Fitting a nanobody to a phage integrase domain

A histidine on one of the target's helices is the landmark of this site: all three binding loops (CDRs) of the starting nanobody reach it. The target is a phage integrase SAM-like domain-containing protein from Vibrio, possibly just one domain of it. Every structure and binding outcome here is a computer prediction, and none is measured.

Target sequence: MKIRPQETIREAIDKNVDFRKHTVAPSTLRADKSKAQKLKAYLPNRPVGEFTHSDIHDIVNKLHRRYKNKTINEYLSILRAVFKRAKRDGVIEIDPMEGIDNLSVVNLEPMPFEKSEIKKCTIHL

Starting nanobody: QVQLQESGGGLVQAGGSLRLSCTASGRTISITSMGWFRQAPGKEREFVATVLLSLGFTDYADSVKGRFTISRDNAKNTVYLQMNSLKPEDTAVYYCAAQVETDDDDGEPEYYWGQGTQVTVSS

Backbone model:
Amino acid sequence: MKIRPQETIREAIDKNVDFRKHTVAPSTLRADKSKAQKLKAYLPNRPVGEFTHSDIHDIVNKLHRRYKNKTINEYLSILRAVFKRAKRDGVIEIDPMEGIDNLSVVNLEPMPFEKSEIKKCTIHL
Amino acid sequence: QVQLQESGGGLVQAGGSLRLSCTASGRTISITSMGWFRQAPGKEREFVATVLLSLGFTDYADSVKGRFTISRDNAKNTVYLQMNSLKPEDTAVYYCAAQVETDDDDGEPEYYWGQGTQVTVSS
Repeated sequence: MKIRPQETIREAIDKNVDFRKHTVAPSTLRADKSKAQKLKAYLPNRPVGEFTHSDIHDIVNKLHRRYKNKTINEYLSILRAVFKRAKRDGVIEIDPMEGIDNLSVVNLEPMPFEKSEIKKCTIHL
Repeated sequence: QVQLQESGGGLVQAGGSLRLSCTASGRTISITSMGWFRQAPGKEREFVATVLLSLGFTDYADSVKGRFTISRDNAKNTVYLQMNSLKPEDTAVYYCAAQVETDDDDGEPEYYWGQGTQVTVSS
């Protein structure tokens, strides 16, 4: 049974996360479910096809007030998977995520002090 | 480790315009968004506008939509707030804010604040 036109964003997220049980360890699946639950709190529970680019902008703005860019990018990955599937299944014609890149993530950790103190020769550069 | 310096406040008649500036210095590479909050006497500090530096997405409080515009000059680490059609209700100290990433992977975003600039709108 394909995605129905009335399938809500929350249902689609749950289906995509549950499907990962075939490809990831149980502890990773539990983390994925927890992340998905947090994301759903920021989503109007509407049919997948009713989401616009403007809706995605609003969601990102809300997430940004609470979460770091790295975490927001994880939520964007979940949304990209949902809308790509919806487009493949013919539920939508235009992906509302198109043109929305990941947010920049800055590495704030210091560089290692000594190359000889690092166990892996390929870490430098 | 981020310092913010506001400028551009002042006295203006209702219906007038002002432009605020805020320049960031210090560890500016860690800044993920910049924006403006305001505080009127006896009230809580409230959100006015923000811009996400990575995507350029803007957001506004409902009370200022259509009247205020936030913008950024990336080369100068500066954000501007263009305030048009000012009302006496806009009278407040306006604070620049920067949201920054931290080293703590589990941490929440941190905020840095400027010292504020007074905006007074006379009727």

Numbering runs sequentially along each chain, not by an antibody scheme. Target residues are labelled as such, and all others belong to the binder. The histidine is target H64, met by S33 of CDR1, L52 of CDR2 and Q99 of CDR3. Nearby, F57 rests against target H57, V60 and I100, and D59 forms a salt bridge with target R65. Each round applies replacements to the best design so far, the incumbent, and is compared with it.

1. What happens when CDR3 takes Q99R and E101D? Result: Predicted binding is improved. R99 keeps the glutamine's hydrogen bond to the backbone of target H64 and adds bonds to that histidine's side chain and the backbone of target Y67. The shorter D101 still meets target K68 and N69. Arginine's reach and extra donors plausibly help, though neither replacement is tested alone. Both enter the incumbent.

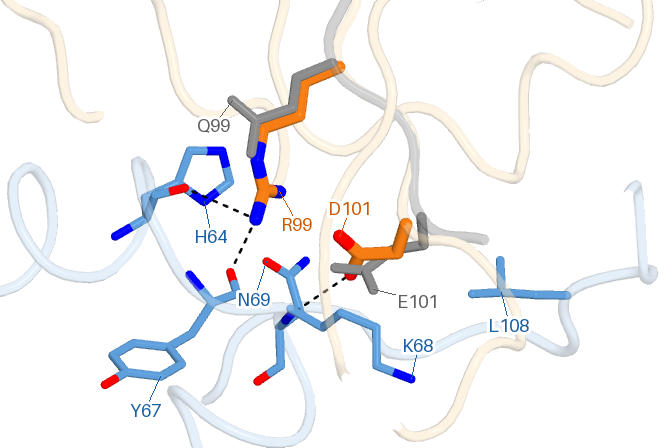
Q99R and E101D near target H64, Y67, K68 and N69, with the old binder laid onto the new pose, old side chains gray, new ones orange and target residues blue. Here and below, any dashes link polar atoms that lie close in one sampled model; the text counts only contacts that most of the models share.

2. How do L55F in CDR2 and G107L and Y112F in CDR3 fare together? Result: Computed binding drops sharply, and the complex cannot be modelled reliably. In the incumbent, L55 lies against target D101 and L103, G107 grazes target K68, and Y112 makes no lasting contact. A ring at 55 may crowd the target, or losing glycine may strain CDR3. The replacements are discarded.

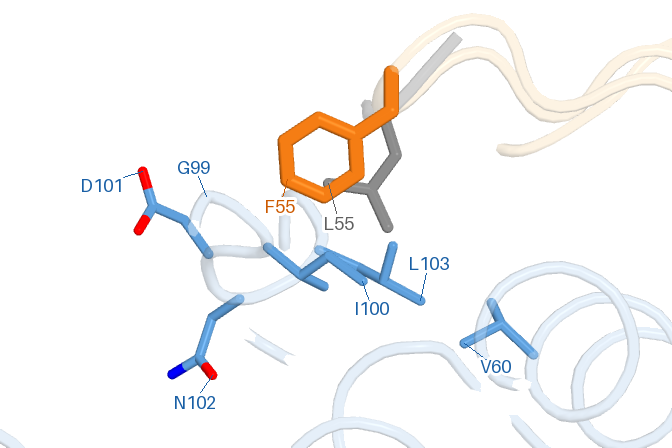
L55F beside target I100, D101 and L103.

3. What comes of D59F in CDR2 with D105P and P109E in CDR3? Result: Predicted affinity falls steeply, with no dependable pose. D59 touches target N61 and pairs with target R65, a salt bridge that phenylalanine cannot make. D105 only brushes target K68, and P109 contacts target R66, but moving a proline could reshape the whole loop. The incumbent stands.

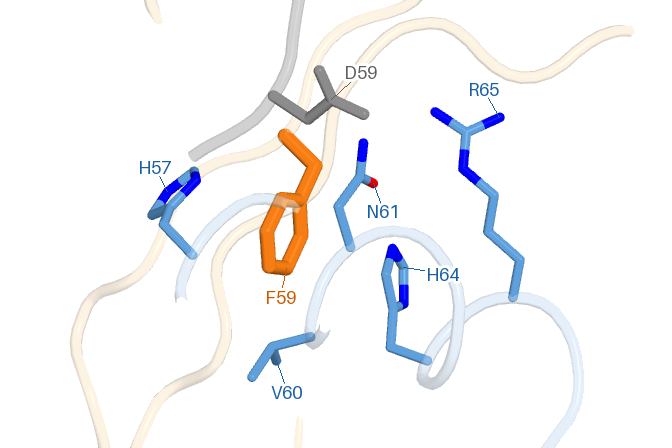
D59F beside target N61 and R65.

4. What is the effect of S33N in CDR1 plus E108D in CDR3? Result: Predicted binding is greatly reduced, and the nanobody's placement becomes uncertain. S33 hydrogen-bonds to target H64, while E108 hardly reaches target K68. Asparagine can also form hydrogen bonds, but may be too large for the serine's place. Neither replacement is kept.

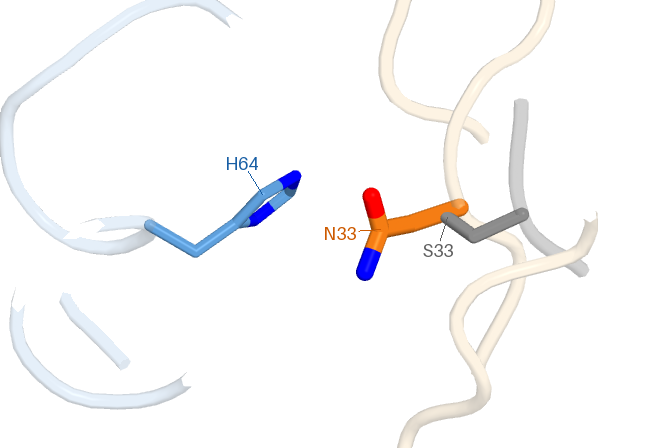
S33N beside target H64.

5. And S33T, combined with S54D in CDR2 and E108Q? Result: Computed binding goes far down, leaving no trustworthy pose. Threonine retains a hydroxyl but adds a methyl beside target H64. Aspartate puts a charge where S54 touches target L103 and donates or accepts hydrogen bonds at target S104. Either could be disruptive, and since position 108 changes again, S33 cannot be singled out. Nothing carries forward.

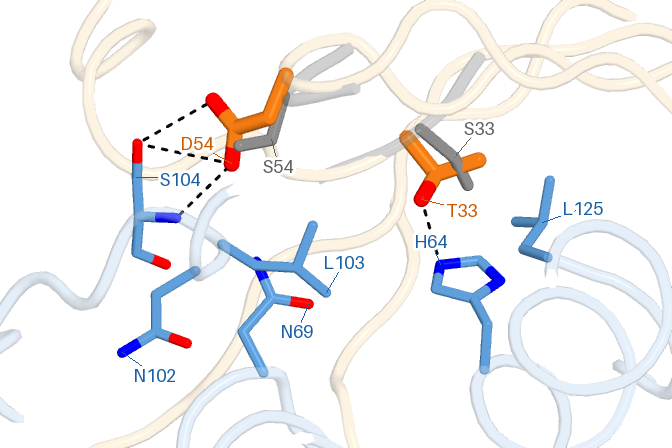
S54D and S33T with target H64, L103 and S104.

6. What follows when CDR3 exchanges two acids through D101N and D103K? Result: Predicted affinity falls. N101 loses the hydrogen bond to the backbone of target N69 and only skims its surroundings. K103 leaves target L108 and E109 for target P110. Framework F37 gains contact with target I123 and L125, but the loosened CDR3 apparently costs more. Both aspartates stay.

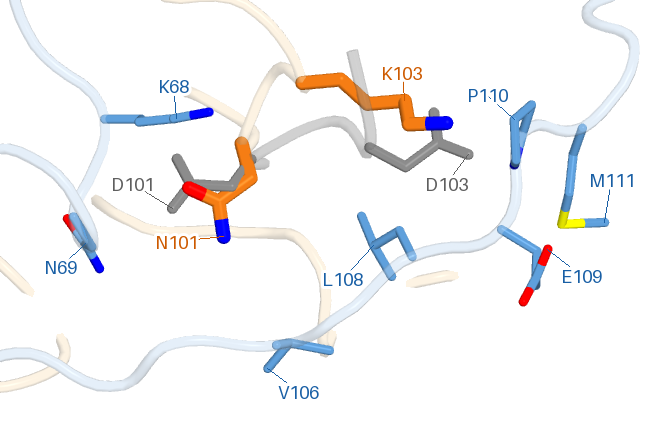
D101N and D103K with target K68, N69, L108, E109 and P110.

7. How does CDR3 respond to R99F and D104E? Result: Predicted binding is much reduced, and no convincing complex emerges. Phenylalanine's ring cannot supply arginine's hydrogen bonds to target H64 and Y67. D104 bonds to target K68 through its backbone, which glutamate could in principle preserve. That makes R99F the likelier cause, although it is not isolated. The incumbent is retained.

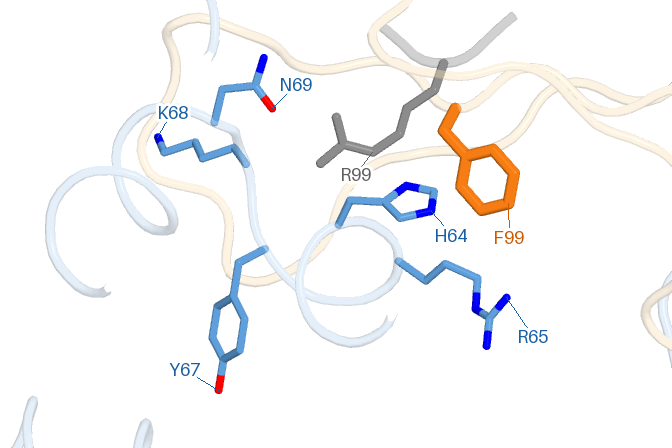
R99F beside target H64 and Y67.

8. What do L55N and F57I do in CDR2? Result: Computed binding goes down heavily, with the pose left unresolved. L55 contacts target D101 and L103, and F57 covers target H57, V60 and I100. One replacement turns a hydrophobic side chain polar and the other shrinks one, so together they may weaken this largely nonpolar contact. The pair is dropped.

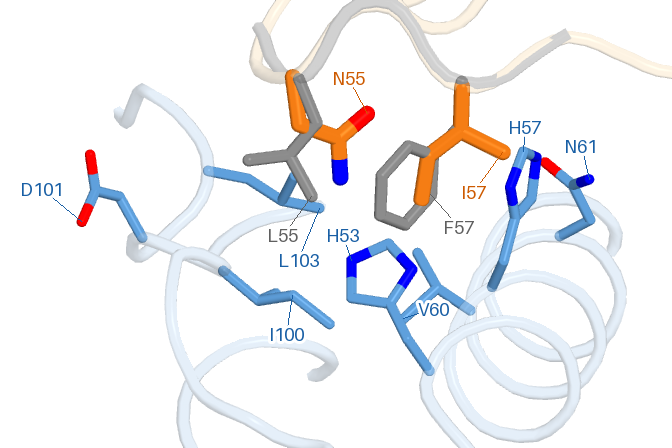
F57I and L55N near target H57, V60, I100 and L103, with the variant laid onto the earlier design's pose.

9. Where do S30A in CDR1 and F57L in CDR2 lead? Result: Predicted binding is essentially unchanged. Alanine touches target L108 as serine does. L57 holds target H57 and V60 but no longer reaches target I100. Elsewhere, L52 gains target L103 and D103 loses target L108. Neither the hydroxyl at 30 nor the ring at 57 seems essential, but the incumbent stays.

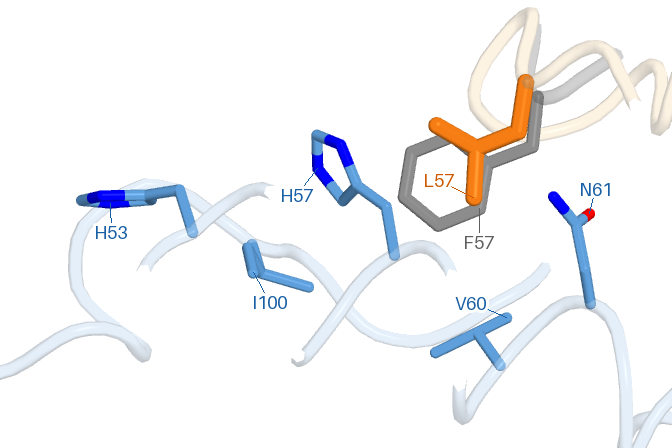
F57L beside target H57, V60 and I100.

10. What about R99Y and G107N in CDR3? Result: Predicted affinity falls a long way, and the model finds no reliable arrangement. Tyrosine has a hydroxyl, but probably cannot reproduce arginine's bonds to target H64 and Y67. G107, at the fringe of target K68, may also allow a bend that other residues resist. Both are rejected.

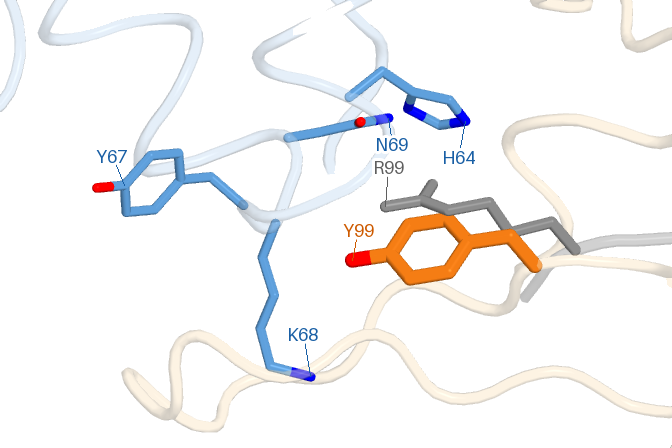
R99Y beside target H64 and Y67.

11. What does L52I do on its own in CDR2? Result: Computed binding goes up. Isoleucine lies against target H64 just as leucine does, and S54 even loses a hydrogen bond to target S104. The contacts do not explain the gain, though branching closer to the backbone may improve the fit. I52 joins the incumbent.

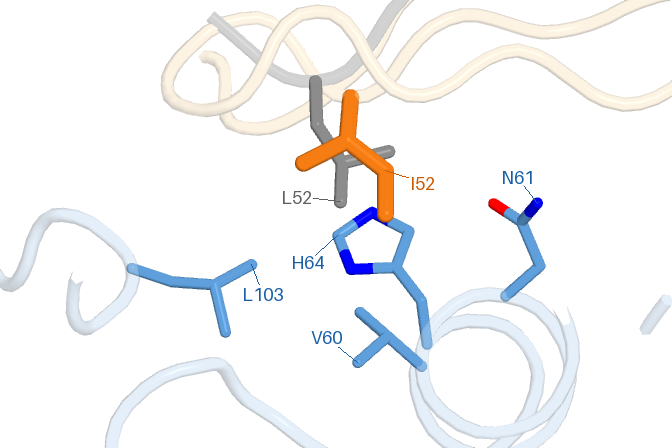
L52I beside target H64 and L103.

12. How does T32S in CDR1 play out with P109V and Y111N in CDR3? Result: Predicted affinity rises, and the pose shifts. S32 only brushes target N69, where threonine makes fuller contact. V109 keeps target K68 and adds target H124. N111 retains tyrosine's contact with target I123, reaches target H124, and hydrogen-bonds to the backbones of target C121 and I123. In CDR1, I29 and I31 gain backbone bonds with target L108 and V106, while R27 lets go of target E109 and M111. The new backbone pairing may explain the gain, and all three replacements carry forward.

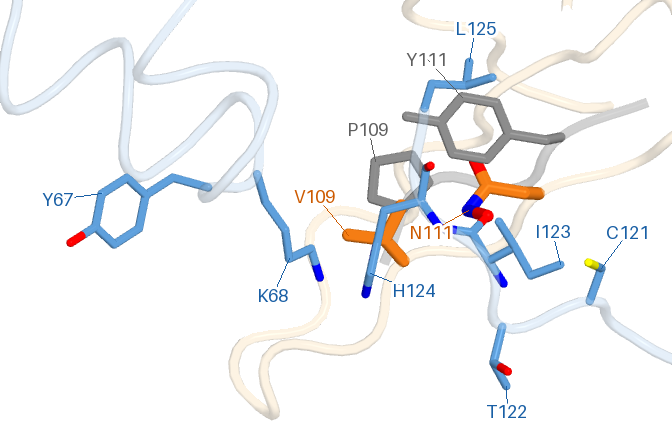
Y111N and P109V with target K68, C121, I123 and H124.

13. What happens with F57I alone? Result: Computed binding stays about level. Like leucine, isoleucine keeps target H57 and V60 and gives up target I100. W113 also loses touch with target I123. This tolerance points toward L55N as the problem in round 8, although the surrounding design has since changed. F57 remains.

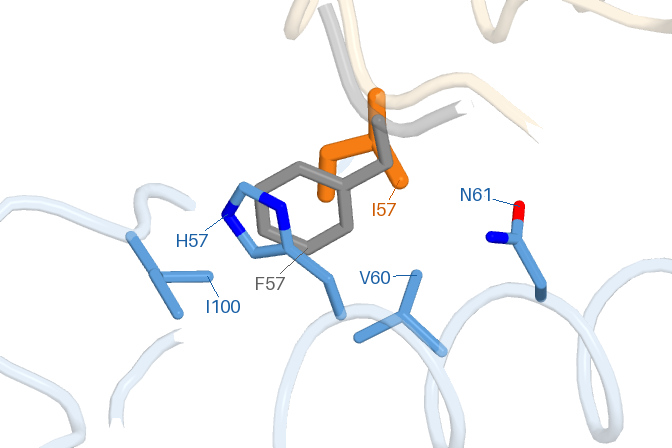
F57I beside target H57, V60 and I100.

14. What is the outcome of I52N in CDR2 with E110D in CDR3? Result: Predicted binding is severely reduced, without a credible pose. In the incumbent, I52 sits against target H64 and L103, and E110 forms a salt bridge with target K120. Asparagine brings a polar amide into a hydrophobic residue's place, and the shorter acid may not reach the lysine. Neither is adopted.

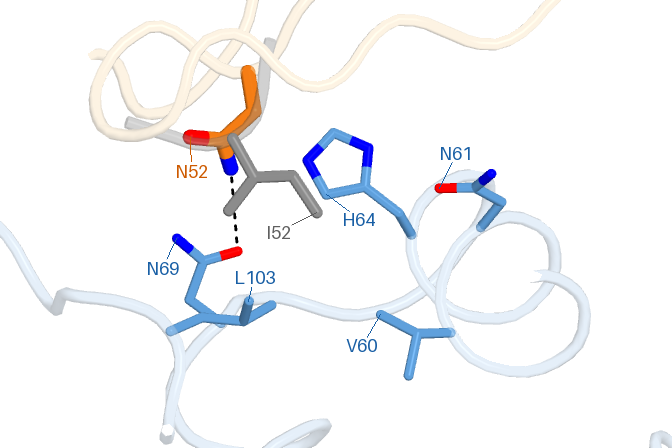
I52N beside target H64 and L103.

15. How do T58I in CDR2 and E110I in CDR3 compare with the incumbent? Result: Predicted binding is improved, and the pose moves again. The backbone of I58 keeps its hydrogen bond to target N61 and adds one to target H57. I110 gives up the salt bridge and only grazes target L108, I118 and K119. S32 now bonds to target N69, L55 reaches target I100, and S30 moves from target V105 to V106, while the backbone bonds of I29 and I31 disappear. The gain may come from this overall reseating. The bridge from 110 appears dispensable, which casts suspicion on I52N in round 14. Both replacements are kept.

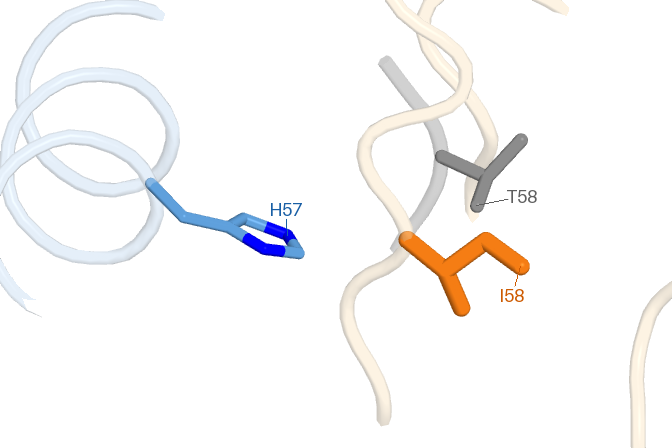
T58I beside target H57.

The best design overall is that of round 15, carrying T32S, L52I, T58I, Q99R, E101D, P109V, E110I and Y111N. Its predicted binding is far better than the starting nanobody's, and its interface is modelled with confidence.

Final nanobody: QVQLQESGGGLVQAGGSLRLSCTASGRTISISSMGWFRQAPGKEREFVATVILSLGFIDYADSVKGRFTISRDNAKNTVYLQMNSLKPEDTAVYYCAARVDTDDDDGEVINYWGQGTQVTVSS

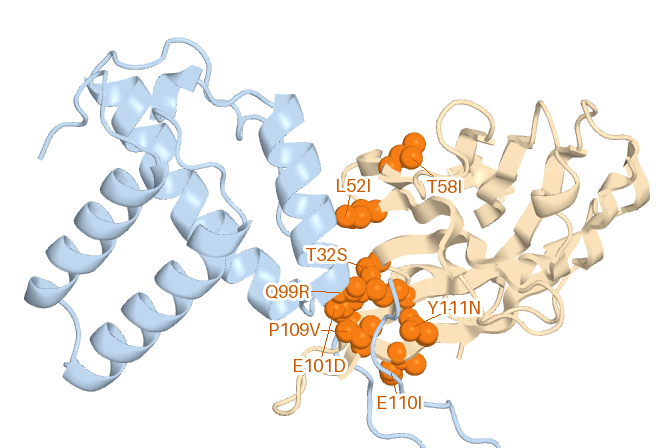
The final complex, with the target pale blue, the binder pale orange and side chains that differ from the start as orange spheres.

What does this target want from a binder? Around target H64, the predictions favor a small hydrogen-bonding serine at 33, a hydrophobic residue at 52, with isoleucine ahead of leucine, and arginine at 99 to reach the target's backbone. Beside these, they favor leucine at 55 and a hydrophobic side chain at 57, aromatic or not, over the patch around target V60, I100 and L103.

Acids suit the target's basic residues in the final model: D59 pairs with target R65, D103 with target K70, and E108 with target K120, while D101 hydrogen-bonds to target N69. V109, N111 and framework F37 and F47 meet the target's tail, from I123 to L125.

The predictions argue against rings at 55, 59 or 99, asparagine at 52 or 55, larger residues at 33 or 107, and removing the acids at 101 and 103. Each of these appears only alongside other replacements, so they are cautions and not established individual effects.